# Fitting a helical minibinder to IprA

How can a small protein cover a surface where oily and aromatic side chains lie among charged and polar ones? It must shield the former from water while leaving the latter with partners or access to solvent. Here that surface belongs to IprA, a winged helix-turn-helix domain-containing protein from Cronobacter, and the binder has 79 residues. All structures and binding effects below are computed, not measured.

Target sequence: MNHYPLPPRPDAQINALINAFHCHGTIKEYPRGSCLAQNEESVNILLSGSLALTRDWDNLIFFETNRPNIFGISLQSNNARFEHFRLIIKEDSLVKRISRADFLAVIEEQKLWKELSHVISFYYHVLLWKNYHFYAADSYMLVRKSLITLGEMPLESRININASQYITSTTNLSKSYVMKVIQELRKGGYIEIQRGRLITIGKLPQKY

Starting binder: GLTEEELKAIESPQGFMIYMMAELLKTFVEVLVKKAGDKETAKELLEFLKEAVKHLDPDVAEYFKKDIEYLEKAIKESS

Predicted structure:
């Protein structure tokens, strides 16, 4: 992990791109829990709040952010692949939607292709970093971290969350491995699970 | 849509991420080659990718070999 750090987020380029669209698109407010379809005809800009880019059939999370960001910037629009992505609003958010045609026209008019290339490159770095960590990271430590995060939520909140599904969506680990770890932590008395919900969490072992 | 082989490959979280990364790189190369001429950003990404694959299992690293070659070609052809 320390041998493969992410590059810094390209805030200057992201801000320059967002500022270029100040007179374009439609801004809407979205409450927590809203779902926006990701499609080939539009670009979505997170202006404030928080969201996750997910795969629709299992809610696998590819990106999460609580900072301004741009989604749907792929130029490849030769099939229905984008219809499997959704933007899930994680806290009340302000989102600007722009047609792809308008987005590209503004980029060309204002000569912002270099800024766009920096942003695309950063997304590639992030995905590569996540891919690296599937093979290099201690899988137990990923489950442990996800469980601790879930356990820090108020009981009222986490009682509505399936623990194994939460862990698989946040770690990209197999369901069978996650279930094995949960089962063994439960047998060891480190956690209490009822009907798939995390009820109590004790001090988790550092190593498994 | 996607071929039967492609559908099988993207079922896993990792396979889907690898597929997404290949598509994103195609967009980056098109922006680089056709629009921006941003050779320095492309070189930075290429060096990052080359370094990253040294730390992956050989069978995973092989999935990125095509991406490396594609990016190298794009850099060489940009003016």
């Amino acid at each position: 992990m320390n041998h493969y750090p992410l590059p810094p987020r390209p805030d200057a380029q992201i801000n320059a791109l967002i500022n270029a669209f100040h007179c374009h698109g439609t801004i809407k407010e979205y409450p927590r829990g809203s779902c926006l379809a990701q499609n080939e005809e539009s670009v979505n800009i997170l202006l404030s709040g928080s969201l996750a880019l997910t795969r629709d059939w299992d809610n696998l999370i590819f990106f999460e952010t609580n900072r301004p960001n741009i989604f749907g910037i792929s130029l490849q629009s030769n099939n229905a692949r984008f219809e499997h992505f959704r933007l899930i609003i994680k806290e009340d958010s302000l989102v600007k939607r722009i047609s792809r045609a308008d987005f590209l026209a503004v980029i060309e008019e204002q000569k912002l292709w270099k800024e766009l290339s920096h942003v695309i490159s950063f997304y590639y770095h992030v995905l590569l970093w996540k891919n690296y960590h599937f093979y290099a990271a201690d899988s137990y430590m990923l489950v442990r971290k996800s469980l601790i995060t879930l356990g820090e939520m108020p009981l009222e909140s986490r009682i509505n969350i399936n623990a194994s599904q939460y862990i698989t969506s946040t770690t990209n680990l197999s369901k069978s491995y996650v279930m094995k770890v949960i089962q063994e932590l439960r047998k060891g008395g480190y956690i209490e699970i009822q009907r798939g919900r995390l009820i109590t969490i004790g001090k988790l072992p550092q190593k498994y | 849509g996607l071929t039967e082989e492609e559908l099988k490959a993207i079922e896993s979280p990792q396979g889907f991420m690898i597929y997404m990364m290949a598509e994103l790189l195609k967009t980056f190369v098109e922006v680089l080659v056709k629009k921006a001429g941003d050779k320095e950003t492309a070189k930075e990404l290429l060096e990052f990718l080359k370094e990253a694959v040294k730390h992956l299992d050989p069978d995973v690293a092989e999935y990125f070999k095509k991406d490396i070659e594609y990016l190298e070609k794009a850099i060489k052809e940009s003016s």

Each variant is made from, and compared with, the working design, meaning the best one so far.

## F64H

What happens when histidine replaces Phe64 in binder helix 4? Predicted binding is essentially unchanged. Phenylalanine rests against target Leu128, whereas the more polar histidine only grazes target Tyr124, suggesting that the original contact contributes little. Phe64 stays.

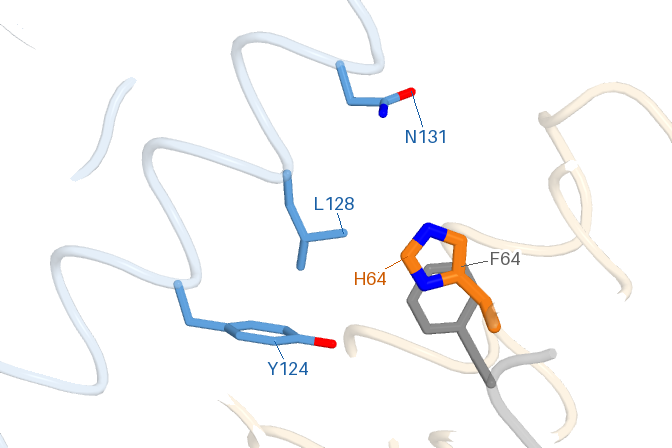
F64H near target Tyr124, Leu128 and Asn131, with the old side chain gray, the new one orange and target residues blue. Here and below, any dashes link polar atoms that lie close in one sampled model; a bond that most other predictions lack is treated as absent in the text.

## F16I

How does isoleucine compare with Phe16, early in binder helix 2? It is predicted to weaken binding. Both side chains reach target Arg55, Phe62 and Phe85, but isoleucine misses Trp57, and binder Glu11 loses its backbone hydrogen bond to target Arg55. A broad ring probably fills this aromatic patch better, and Phe16 stays.

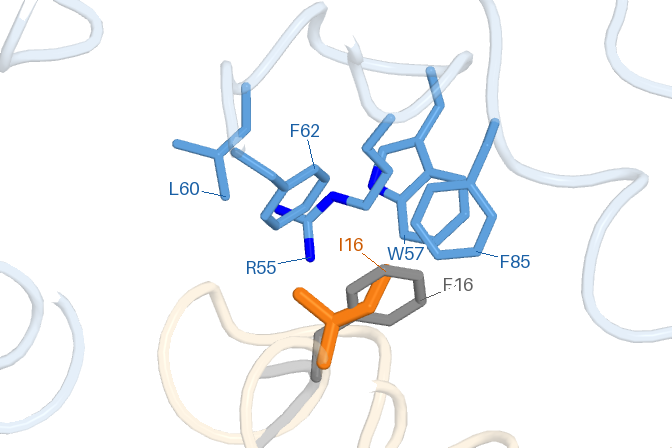
F16I among target Arg55, Trp57, Phe62 and Phe85.

## K35N

What follows from changing Lys35, late in binder helix 2, to asparagine? The substitution is predicted to strengthen binding greatly and enters the working design. Either residue lies against target Trp113, and contacts elsewhere are lost, so the contacts do not explain the gain. Removing a positive charge near target Lys114 may help.

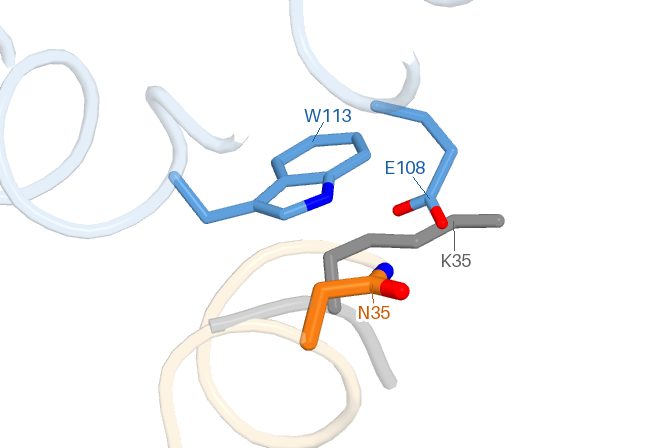
K35N with target Glu108 and Trp113.

## I10M + L45I

How does the binder fare with methionine at position 10 in helix 1 and isoleucine at 45 in helix 3? The pair is predicted to destabilize the complex severely and is dropped. In the working design, Ile10 touches target Trp57 and Leu45 touches target Tyr124, while their backbones hydrogen-bond to target Arg55 and Tyr124, respectively. The variant cannot be placed reliably. Both substitutions remain hydrophobic, so shape may matter, but neither can be blamed alone.

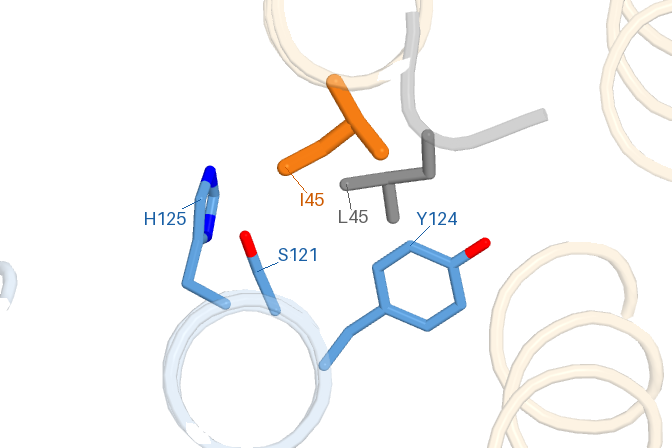
L45I with target Ser121, Tyr124 and His125.

## Y19Q + M21R

What if binder helix 2 takes glutamine at 19 and arginine at 21? Predicted binding is far weaker, and neither is kept. Tyr19 had leaned on target Arg81, and Met21 had nestled among target Tyr124, Leu127 and Leu128. Burying a charge beside those leucines could be costly, though paired substitutions and an uncertain bound structure leave the cause open.

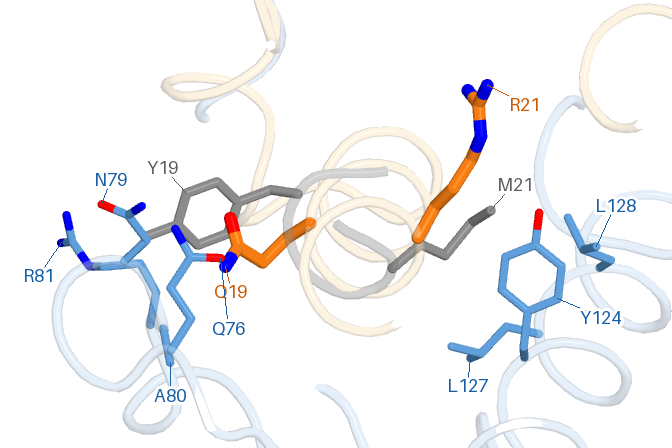
Y19Q + M21R with target Arg81, Tyr124, Leu127 and Leu128.

## L24W + N35Y

What do tryptophan at 24 and tyrosine at 35 do in binder helix 2? Together they are predicted to weaken binding sharply and are set aside. Leu24 fits among target Ser74, Ile120, Tyr123 and Tyr124, of which tryptophan retains only Tyr123. Binder Met20 also loses target Leu127, while position 35 still meets target Trp113. Excess bulk at 24 is a plausible cause, but it is not tested alone.

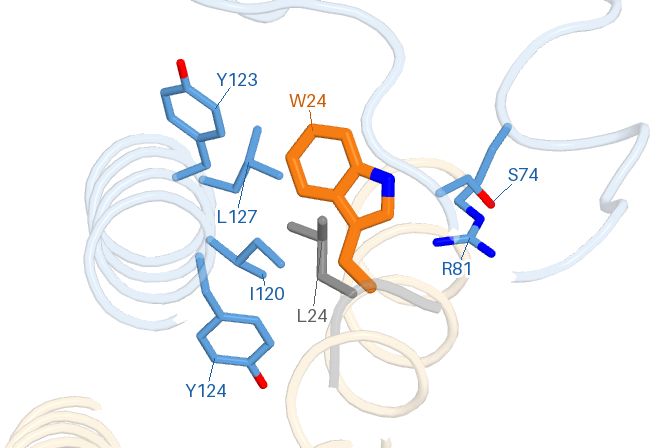
L24W among target Ser74, Ile120, Tyr123 and Tyr124.

## Y19K

How does lysine serve in place of binder Tyr19? It is predicted to destabilize the complex greatly and is discarded. Tyrosine lies against target Arg81, whereas the lysine variant yields no trustworthy arrangement to inspect. Repulsion between lysine and arginine is a reasonable inference.

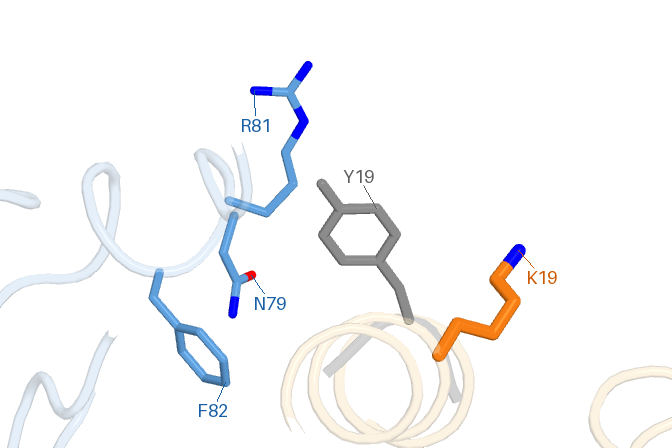
Y19K with target Asn79, Arg81 and Phe82.

## Y19L + F48Y

What comes of leucine at binder position 19 together with tyrosine at 48 in helix 3? The pair is predicted to strengthen binding and joins the working design. Leu19 keeps target Arg81 and adds Phe85, a natural partner for a nonpolar side chain. Tyr48 keeps target Tyr4 and Leu128 but loses His125 in this model. Binder Glu23 and Thr27 also gain hydrogen bonds to target Asn79 and Ser74, respectively. The credit cannot be divided between the substitutions.

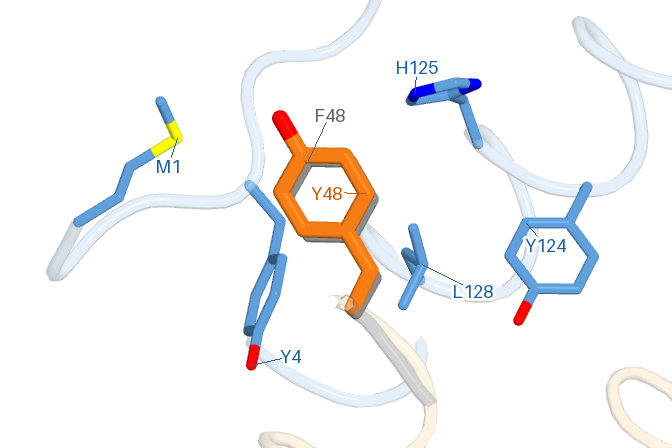
F48Y with target Tyr4, His125 and Leu128.

## L45K + H55N

How do lysine at 45 and asparagine at 55, both in binder helix 3, affect the complex? Its predicted stability is about the same, so the pair is not adopted. Lys45 preserves leucine's contacts with target Tyr124 and adds hydrogen bonds to target Ser121 and His125. Asn55 gives up histidine's contact with target Tyr135. A gain and a loss may cancel, or both may be minor.

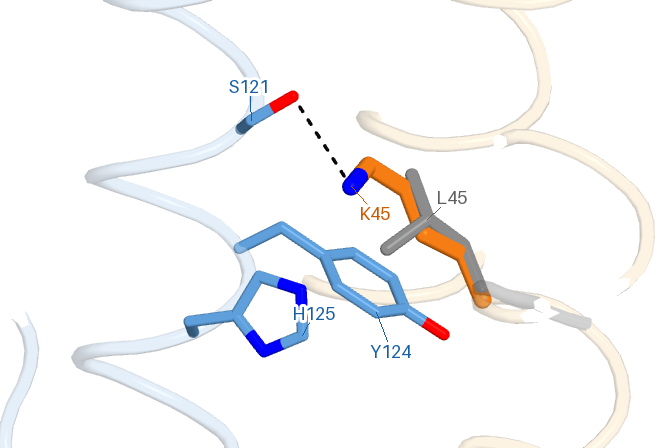
L45K with target Ser121, Tyr124 and His125.

## L32M + L45K

What if binder Lys45 comes with methionine at 32 in helix 2? This combination is predicted to stabilize the complex and is carried forward. Lys45 again hydrogen-bonds to target Ser121 and His125 while lying along Tyr124, which suits its polar tip and hydrocarbon stem. Leu32 had touched target Trp113, Leu116, Ser117 and Ile120, yet Met32 finds no lasting partner. Binder Glu30 meanwhile gains target Leu75 and Gln76. The helix may settle differently, but neither substitution's share is isolated.

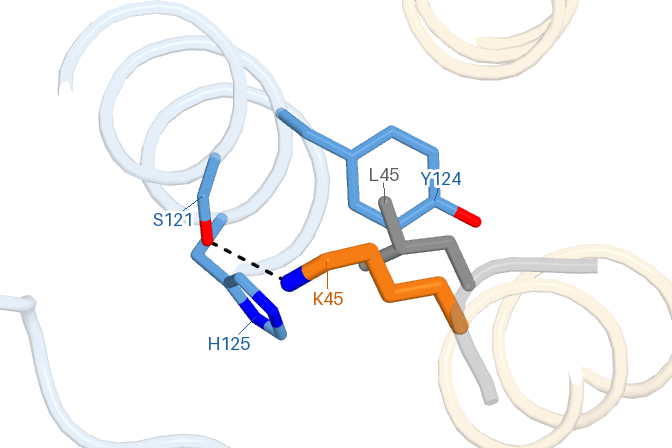
L45K beside target Ser121, Tyr124 and His125.

## S12M + I18T

What results from methionine at binder loop position 12 and threonine at 18 in helix 2? They are predicted to weaken binding and are left out. The Ser12 backbone hydrogen-bonds to target Arg55, whereas Met12 only brushes Arg55 and Asp138. Thr18 forms a hydrogen bond to target Asn131, which isoleucine hardly reached. The new bond may not repay the disturbance to the loop.

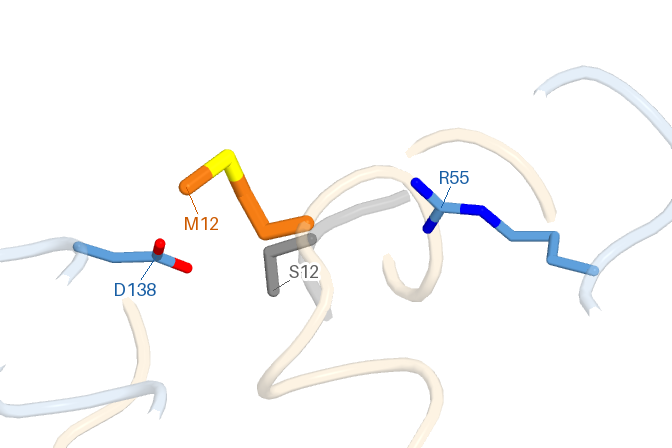
S12M with target Arg55 and Asp138.

## Q14S

Does shortening Gln14 to serine in binder helix 2 matter? Predicted binding hardly moves, and Gln14 stays. Serine trades contact with target Tyr135 for a hydrogen bond to target Asn131, while binder Ser12 loses its backbone bond to target Arg55. Either polar residue seems acceptable.

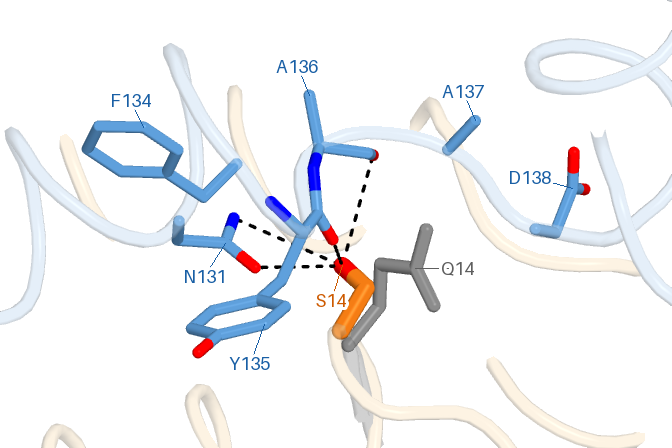
Q14S near target Asn131, Phe134 and Tyr135.

## M17F + Y48V

What is the effect of phenylalanine at 17 in binder helix 2 and valine at 48 in helix 3? The pair is predicted to destabilize the complex and is not kept. Phe17 meets the same target residues as methionine: Phe62, Leu127, Lys130 and Asn131. Tyr48 spans target Tyr4, His125 and Leu128 in the working design, but valine reaches only Leu128. Binder Met20 also loses target Phe62. Shorter reach at 48, crowding at 17, or both could be responsible.

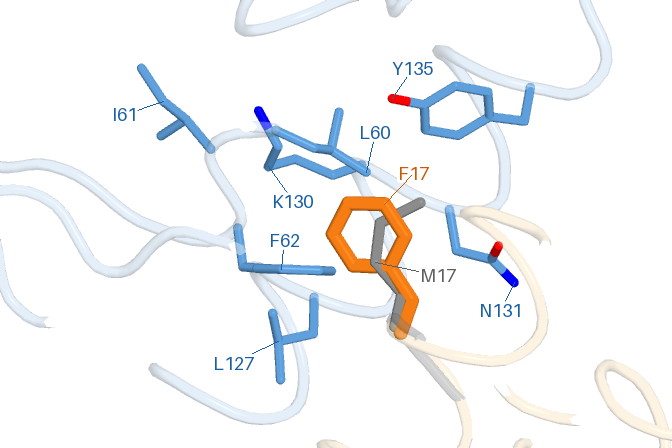
M17F among target Phe62, Leu127, Lys130 and Asn131.

## K45Y

How does tyrosine compare with binder Lys45? Predicted binding is comparable, and lysine remains. Tyrosine also hydrogen-bonds to target Ser121 and His125 and lies against Tyr124. Both side chains offer a nonpolar body with a polar tip, suggesting that positive charge is not essential here.

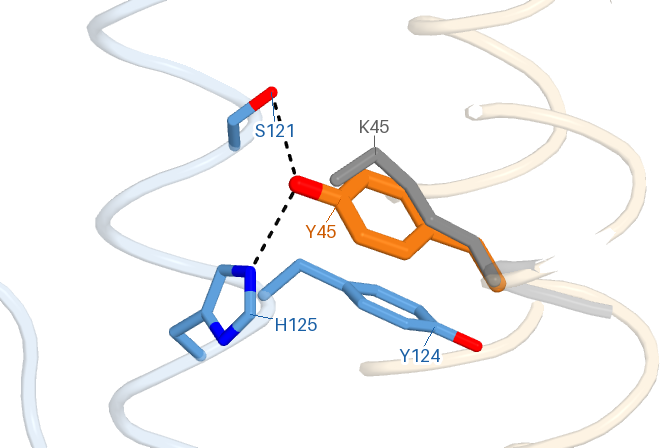
K45Y with target Ser121, Tyr124 and His125.

## E11D

What happens when Glu11 in binder helix 1 becomes aspartate? The complex is predicted to be about as stable, and Glu11 stays. Both residues hydrogen-bond to target Arg55 through the backbone, which probably makes side-chain length unimportant.

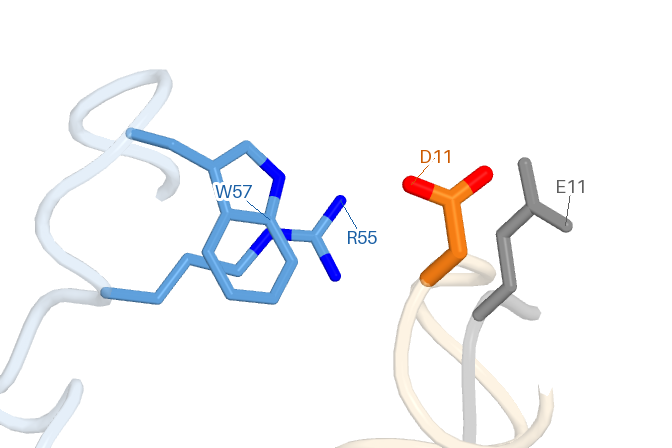
E11D with target Arg55 and Trp57.

## What the target wants from a binder

The best design carries Y19L + L32M + K35N + L45K + F48Y. It is predicted to bind far more strongly than the starting binder, and its interface is modelled with confidence.

Final binder: GLTEEELKAIESPQGFMILMMAELLKTFVEVMVKNAGDKETAKEKLEYLKEAVKHLDPDVAEYFKKDIEYLEKAIKESS

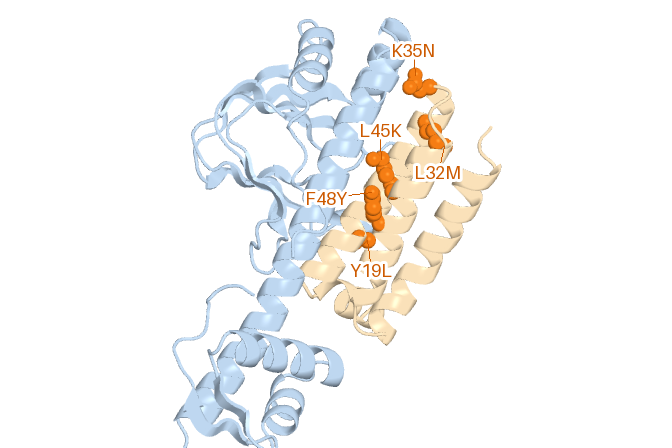
The final complex, with the target pale blue, the binder pale orange and side chains that differ from the start as orange spheres.

The predictions favor a hydrophobic face on binder helix 2. An aromatic Phe16 covers target Trp57, Phe62 and Phe85, while binder Met17, Met20, Met21, Leu24, Phe28 and Val31 follow the target helix from Asn131 back to Trp113. Backbone hydrogen bonds from binder positions 10 to 12 hold target Arg55.

Around this core, the favored binder has nonpolar leucine at 19 beside target Arg81, small neutral asparagine at 35 beside target Trp113, and an aromatic ring at 48 reaching target Tyr4. Position 45 accepts lysine or tyrosine, whose polar tips reach target Ser121 and His125.

The predictions argue against lysine at binder positions 19 and 35 and isoleucine at 16. Paired substitutions suggest, less certainly, avoiding charge at 21, bulk at 24, a short side chain at 48 and disruption of the backbone bonds to target Arg55.